Target, a DUF1488 domain-containing protein from Chitinolyticbacter meiyuanensis: MNAPIRFALGCSFDFDRNGVAFYATHNGEEILCLVSEEALQEHFGADGGAQAFIDAFEFHRIEIERVAEKRIRNGDQEPIMLVSRDF

Starting nanobody, numbered straight along the chain rather than by an antibody scheme: QVQLVESGGGLVQAGGSLRLSCAASGYTSSISLMGWFRQAPGKEREGVAAMSWSTGSTLYADSVKGRFTISRDKGKNTVYLQMDSLKPEDTATYYCAAISRSGGYEPTYQWGQGTQVTVSS

Predicted structure:
């Protein structure tokens, strides 16, 4: 009965928030999500600059998006900020 | 369009080794990342190992670190996955994948047909 959550395939490194930003759509609204560079380093093997973080996100996208989906369904405040402890 | 051909799967006893290969052909100029995913029955596909095509940097799932090694022959557009100390939990269909990004925000994923790896006790 809940509306589906869909994730856009695009992502970008957010230099102000230091993480990879990506978007979900839920109930017709776009939801900003971000996975921190610290989480990408600790749990997803990123090492290097912004491209390494994007590569790690894309490689592990299924797991990262599932964690973000859970946070969205819990009603957590945007932006959905995923940090190391969320993994 | 990119075509991916995997090989090297099979049946091996726990503690054994296998080496997978995946050759890419076709329009390979926009490949940014190549690597391996796996899917066991009843589970979602998960990333195993990948390599950045421009830098050679590697990524691994935590469950395979120290046991699996990804490498490449850049001249042949080929990646290899050396799988050592294999466990029954590694049993899955292994898919080669190429991730392409052509100046854009959105990536394109290309998948091979898969090769079965079965690890017996």

The site on the target combined a helical stretch from Gln51 to Arg66, loops around Leu9 to Cys11 and Phe44 to Asp47, and strand residues Ser12, Ala21 and Tyr23. Every structure and shift in binding here was computed, not measured.

Round 1 made Pro107Thr and Tyr109His in the binder's CDR3. The starting model had no reliable placement on the target, so neither old residue had known partners. The variant's predicted grip was tighter, and it became the running best. Thr107 hydrogen-bonded to the target's Cys11 backbone and Glu58, and His109 to the Leu9 backbone and Glu58. Together they probably tied loop to helix, helped by threonine's hydroxyl, which proline lacks.

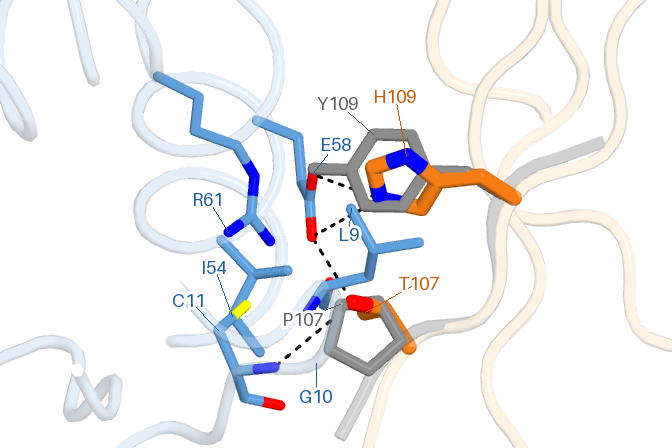
Pro107Thr and Tyr109His near target Leu9, Cys11 and Glu58, with old side chains gray, new ones orange and target residues blue. Here and below, any dashes link polar atoms that lie close in one sampled model; only those that persist from model to model count as bonds in the text.

Round 2 tried Leu33Arg in CDR1 and Tyr105Phe in CDR3. Leu33 had rested against target Asp55, while Tyr105 grazed Cys11 and Ser12. The prediction flagged a large affinity loss, with no dependable pose. Arginine beside an aspartate sounds attractive, but it may not have fitted leucine's space; the missing tyrosine hydroxyl could also have mattered.

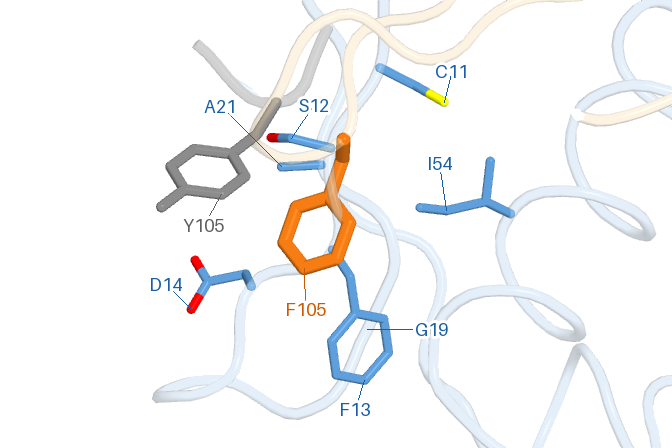
Tyr105Phe near target Cys11, Ser12 and Ala21.

Round 3 was the reversion His109Tyr, replacing the side chain bonded to target Leu9 and Glu58. Honestly, the mutant looked like a step backward in predicted binding. It lost its defined placement, so Thr107 alone was insufficient. Histidine's compact ring probably reached both partners in a way the longer tyrosine could not.

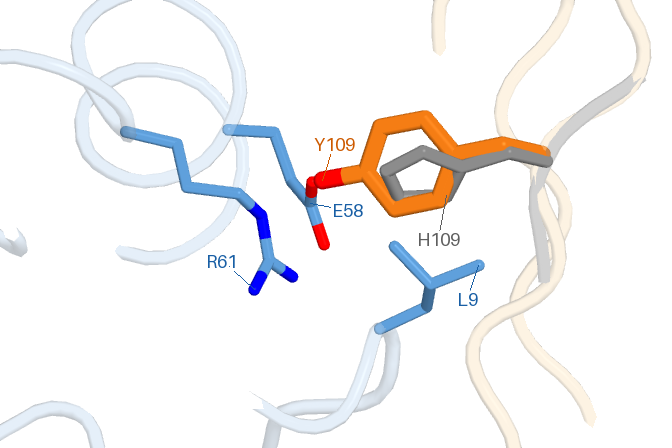
His109Tyr beside target Leu9, Glu58 and Arg61.

Round 4 made Ile31Asn, at a CDR1 position with no consistent target contact. The variant showed improved binding in the model and was kept. Asn31 found no steady partner either, and His109 lost its bond to the Leu9 backbone, so the contacts did not explain the gain.

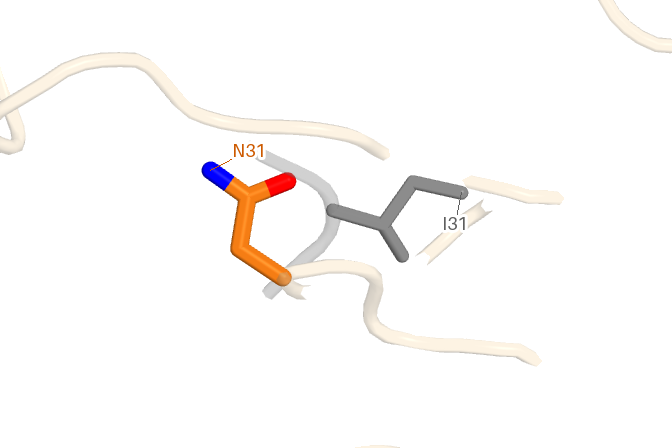
Ile31Asn, with no target residue close enough to draw.

Round 5 paired Gly104Asn with Thr107Leu in CDR3. Gly104 had brushed target Ile54, and Thr107 had packed and hydrogen-bonded against Glu58. The binder's predicted hold loosened sharply, and no credible pose remained. Leucine could not supply that hydrogen bond, and replacing glycine may have strained the loop.

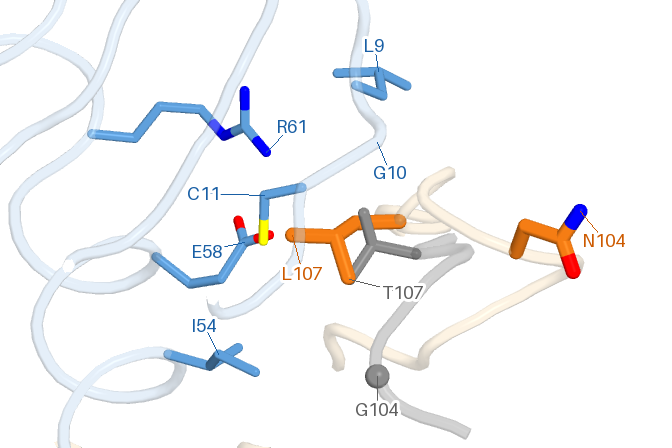
Gly104Asn and Thr107Leu near target Cys11, Ile54 and Glu58.

Round 6 combined Arg101Asn and Thr107Tyr. Arg101, also in CDR3, had lain against target Gln51 and formed a salt bridge with Asp55; Thr107 still engaged Glu58. The modelled grip was far looser, with the placement uncertain. Tyrosine may have been too bulky between the target's loop and helix, though the simultaneous loss of charge clouded that reading.

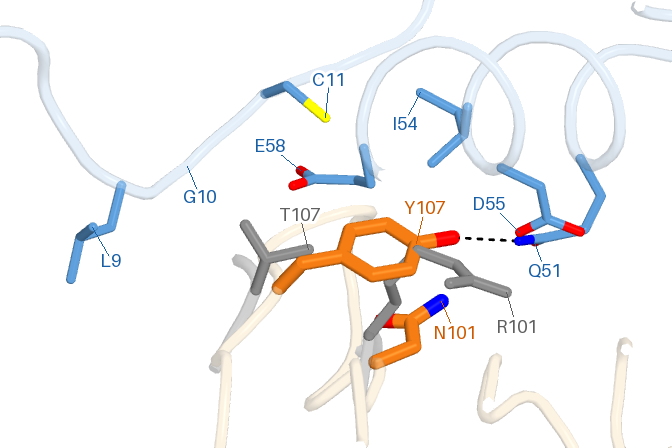
Arg101Asn and Thr107Tyr near target Gln51, Asp55 and Glu58.

Round 7 moved to CDR2 with Ser57Lys, where the serine had no regular partner. This was flagged as a predicted affinity gain and carried forward. Lys57 formed a salt bridge with target Asp47 and hydrogen-bonded to its backbone. The long, positive side chain apparently reached an acidic loop beyond serine's range.

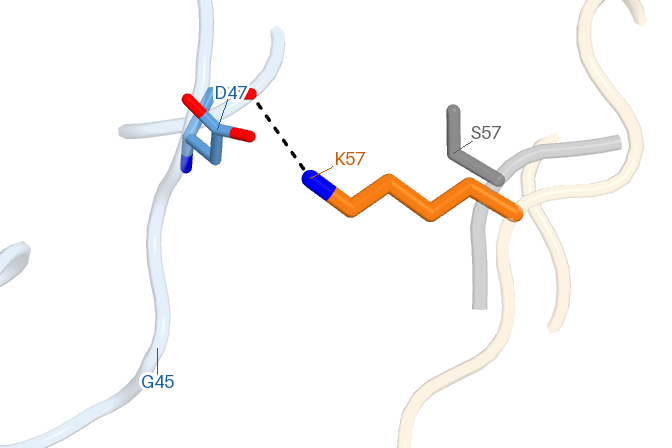
Ser57Lys beside target Gly45 and Asp47.

Round 8 tried Ser52Asn in CDR2, where the serine only skimmed target Asp55. It looked like a wash for predicted binding and was not kept. Asn52 hydrogen-bonded to Asp55, but Thr107 stopped packing against Glu58, perhaps cancelling the benefit.

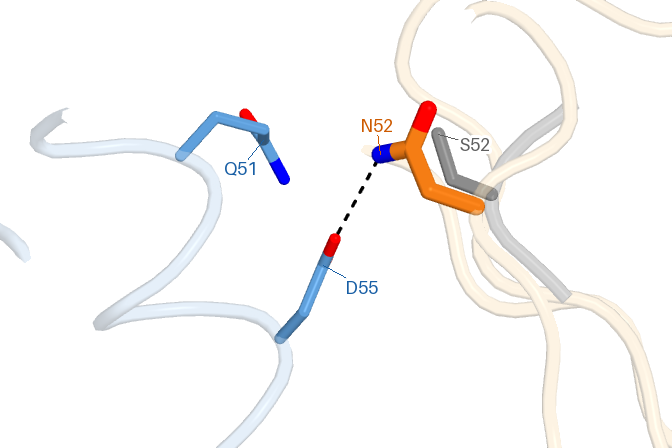
Ser52Asn near target Gln51 and Asp55.

Round 9 tested Glu106Gln, at a CDR3 residue in faint contact with target Cys11 and Ser12. The variant showed essentially unchanged computed binding, so the running best stood. Glutamine made the same glancing contacts, suggesting that charge mattered little there.

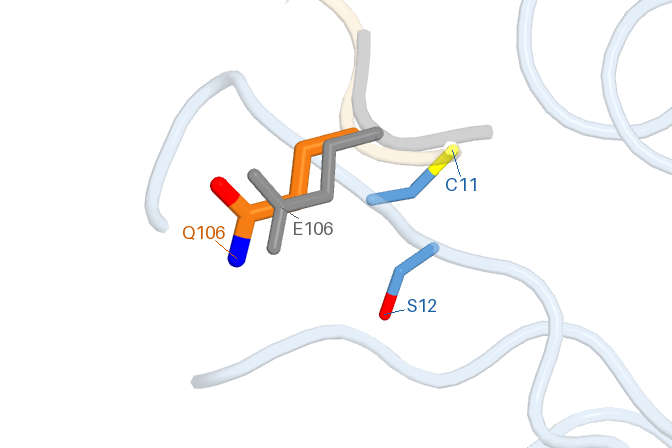
Glu106Gln beside target Cys11 and Ser12.

Round 10 rewrote CDR3 with Ile99Arg, Arg101Ser, Tyr105Leu and Glu106Met. Ile99 had leaned on target Glu58, Arg101 on Gln51, Ile54 and Asp55, and Tyr105 on Phe15 and Ile54, while Glu106 grazed Cys11 and Ser12. The predicted hold loosened drastically, leaving no trustworthy pose. Disturbing several packing residues together probably undermined the loop, but no single change could be blamed.

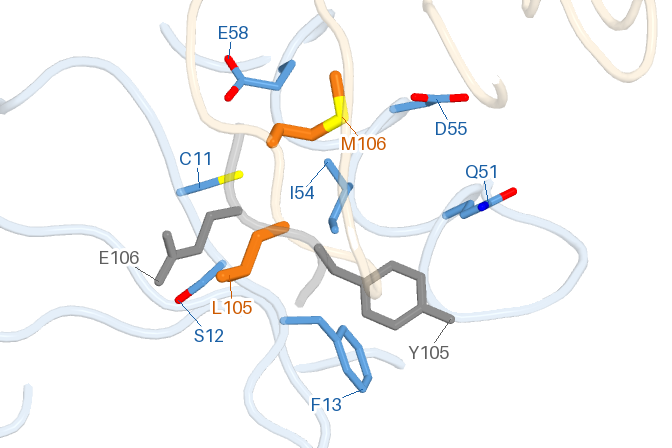
Tyr105Leu and Glu106Met near target Cys11, Ser12 and Ile54.

Round 11 brought Ser32Asn, Tyr105Gly, Thr107Pro and His109Tyr. Ser32 in CDR1 had no steady contact, Tyr105 lay on target Phe15 and Ile54, Thr107 bonded to the Cys11 backbone and Glu58, and His109 bonded to Glu58. The expected grip was much looser, and the model could not settle on a placement. That fitted round 3; proline also cannot donate a backbone hydrogen bond, and glycine removed the ring at 105.

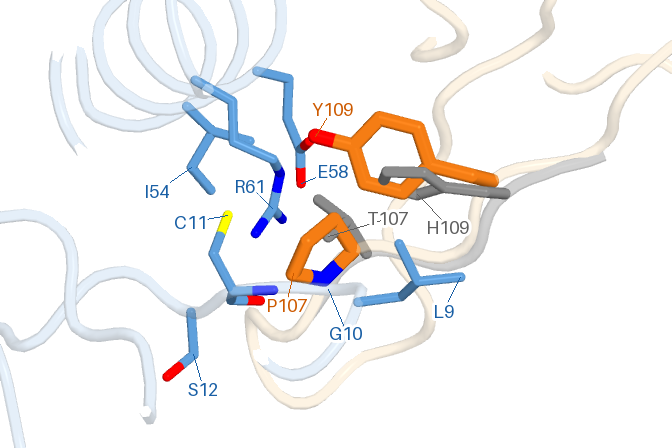
Thr107Pro and His109Tyr near target Leu9, Cys11 and Glu58.

Round 12 combined Ser52Asn, Ile99Phe, Arg101Pro and Glu106Gln. Ser52 had skimmed target Asp55, Ile99 packed against Glu58, Arg101 met Gln51, Ile54 and Asp55, and Glu106 brushed Cys11 and Ser12. The prediction flagged an affinity gain, and all four entered the running best.

Asn52 bonded to Asp55 and Phe99 lay against Glu58, while Pro101 only grazed Gln51 and Gln106 had no steady partner. The binder's Leu59 gained packing on target Gly45, and His109 on Leu9. Yet the salt bridges from 101 and Lys57 vanished, as did Thr107's contacts with Glu58. Since Ser52Asn and Glu106Gln had each been neutral alone, better packing by phenylalanine or stiffening by proline was plausible, though neither was isolated.

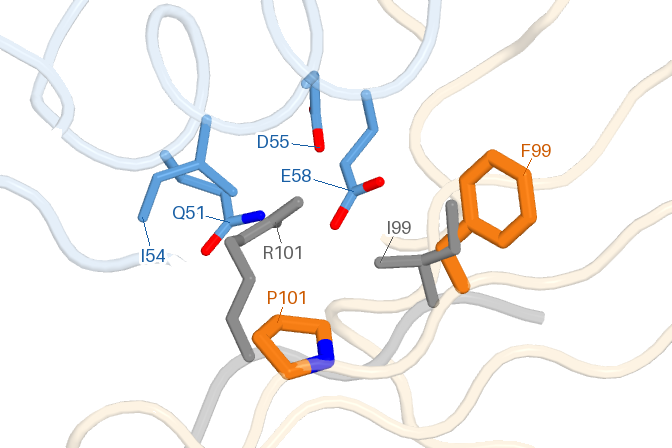
Ile99Phe and Arg101Pro near target Gln51, Asp55 and Glu58.

Round 13 tried Leu33Ile, Asn52Ser, Phe99Trp and Tyr105Asn. Leu33 and Asn52 had both met target Asp55, Phe99 covered Glu58, and Tyr105 lightly touched Gly10 through Ser12. Honestly, this looked like a big step backward in the prediction, with no convincing pose. Serine at 52 had been tolerated earlier, so suspicion fell more on altered shapes at 33 and 99 or the lost ring at 105.

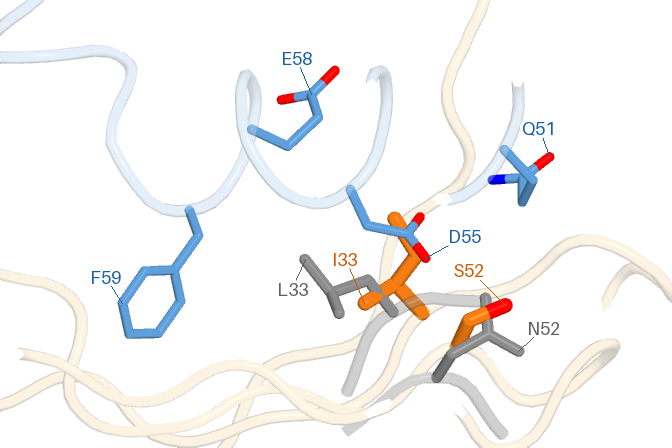
Leu33Ile and Asn52Ser near target Gln51, Asp55 and Phe59.

Round 14 made Tyr105His alone, at the residue skimming target Gly10, Cys11 and Ser12. The variant showed about the same predicted binding, and tyrosine stayed. His105 made a backbone-to-backbone hydrogen bond with Cys11, bonded to Ser12, and packed against both along with Ala21 and Tyr23. The extra contacts brought no clear benefit, but a second polar aromatic ring seemed acceptable.

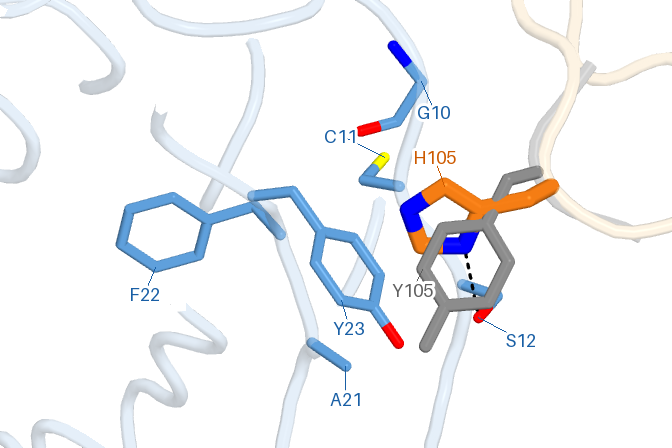
Tyr105His against target Cys11, Ser12, Ala21 and Tyr23.

Round 15 introduced Leu33Tyr, Leu59Ser, Phe99Tyr and His109Ala. Leu33 had rested on target Asp55, Leu59 in CDR2 on Gly45, Asp55 and Phe59, and Phe99 on Glu58; His109 bonded to Glu58 and packed against Leu9 and Arg61. The computed hold loosened severely, and the pose became unreliable. Shrinking 59 and 109 likely stripped away support, while the tyrosines may have crowded the helix.

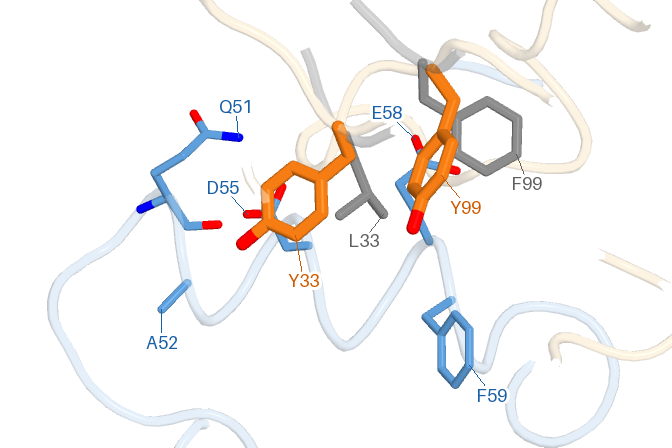
Leu33Tyr and Phe99Tyr near target Asp55, Glu58 and Phe59.

Round 16 made Ser54Asp in CDR2, plus Ser100Thr, Ser102Gly and Thr108Tyr in CDR3, all at positions without steady target contact. The predicted grip was tighter, and the set was kept. None of the new residues gained a consistent partner, so any effect was presumably indirect, perhaps through loop shape.

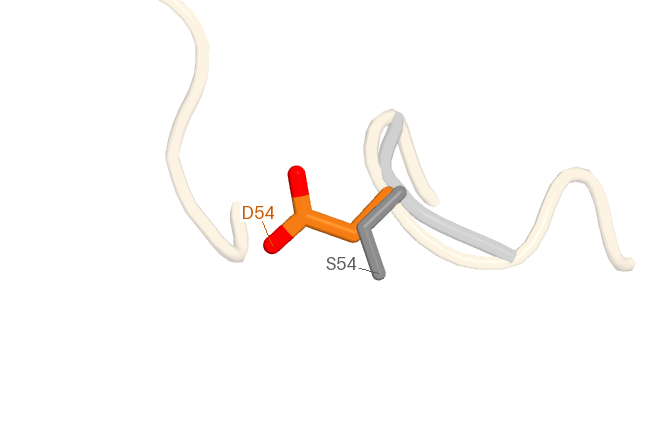
Ser54Asp, with no target residue within drawing range.

That design was the best overall, with a confidently modelled interface and far better predicted binding than the start. It carried the changes from rounds 1, 4, 7, 12 and 16: QVQLVESGGGLVQAGGSLRLSCAASGYTSSNSLMGWFRQAPGKEREGVAAMNWDTGKTLYADSVKGRFTISRDKGKNTVYLQMDSLKPEDTATYYCAAFTPGGGYQTYHQWGQGTQVTVSS

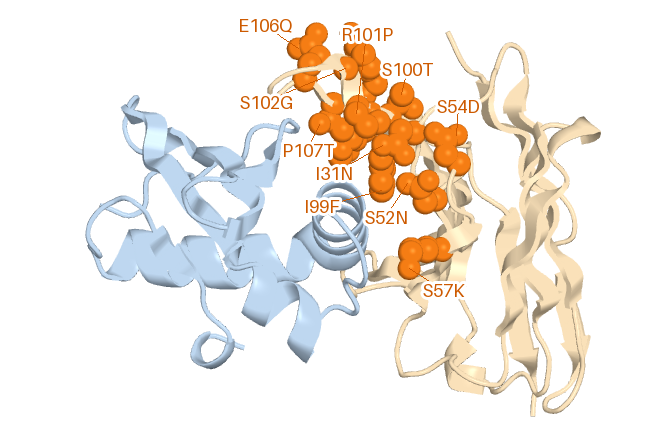
The final complex, with the target pale blue, the binder pale orange and side chains differing from the start as orange spheres.

Overall, the predictions favored a binder that covered the target's helix and reached the loops on either side. In CDR3, that meant histidine at 109 bonding to Glu58 and packing against Leu9 and Arg61, phenylalanine at 99 over Glu58, and a polar aromatic at 105, where the final tyrosine met Cys11, Ser12, Ala21 and Tyr23. Threonine was the preferred residue at 107, although its early contacts did not persist.

Elsewhere, the favored design placed Leu33 and Asn52 against target Asp55, Asn31 against Gln51, and a long Lys57 at the Asp47 backbone. The binder's Leu59, Ala50 and framework Phe37 gathered around the target's Phe59, while framework Glu44 paired with Arg66; Ala50, Phe37 and Glu44 were never varied.

The models argued most directly against tyrosine at 109. Replacing Leu33, shrinking Leu59, adding bulk at 107 or removing the ring at 105 also accompanied large predicted losses, but only in combination with other changes. An extra hydrogen bond or an arginine aimed at the acidic helix did not guarantee a predicted gain.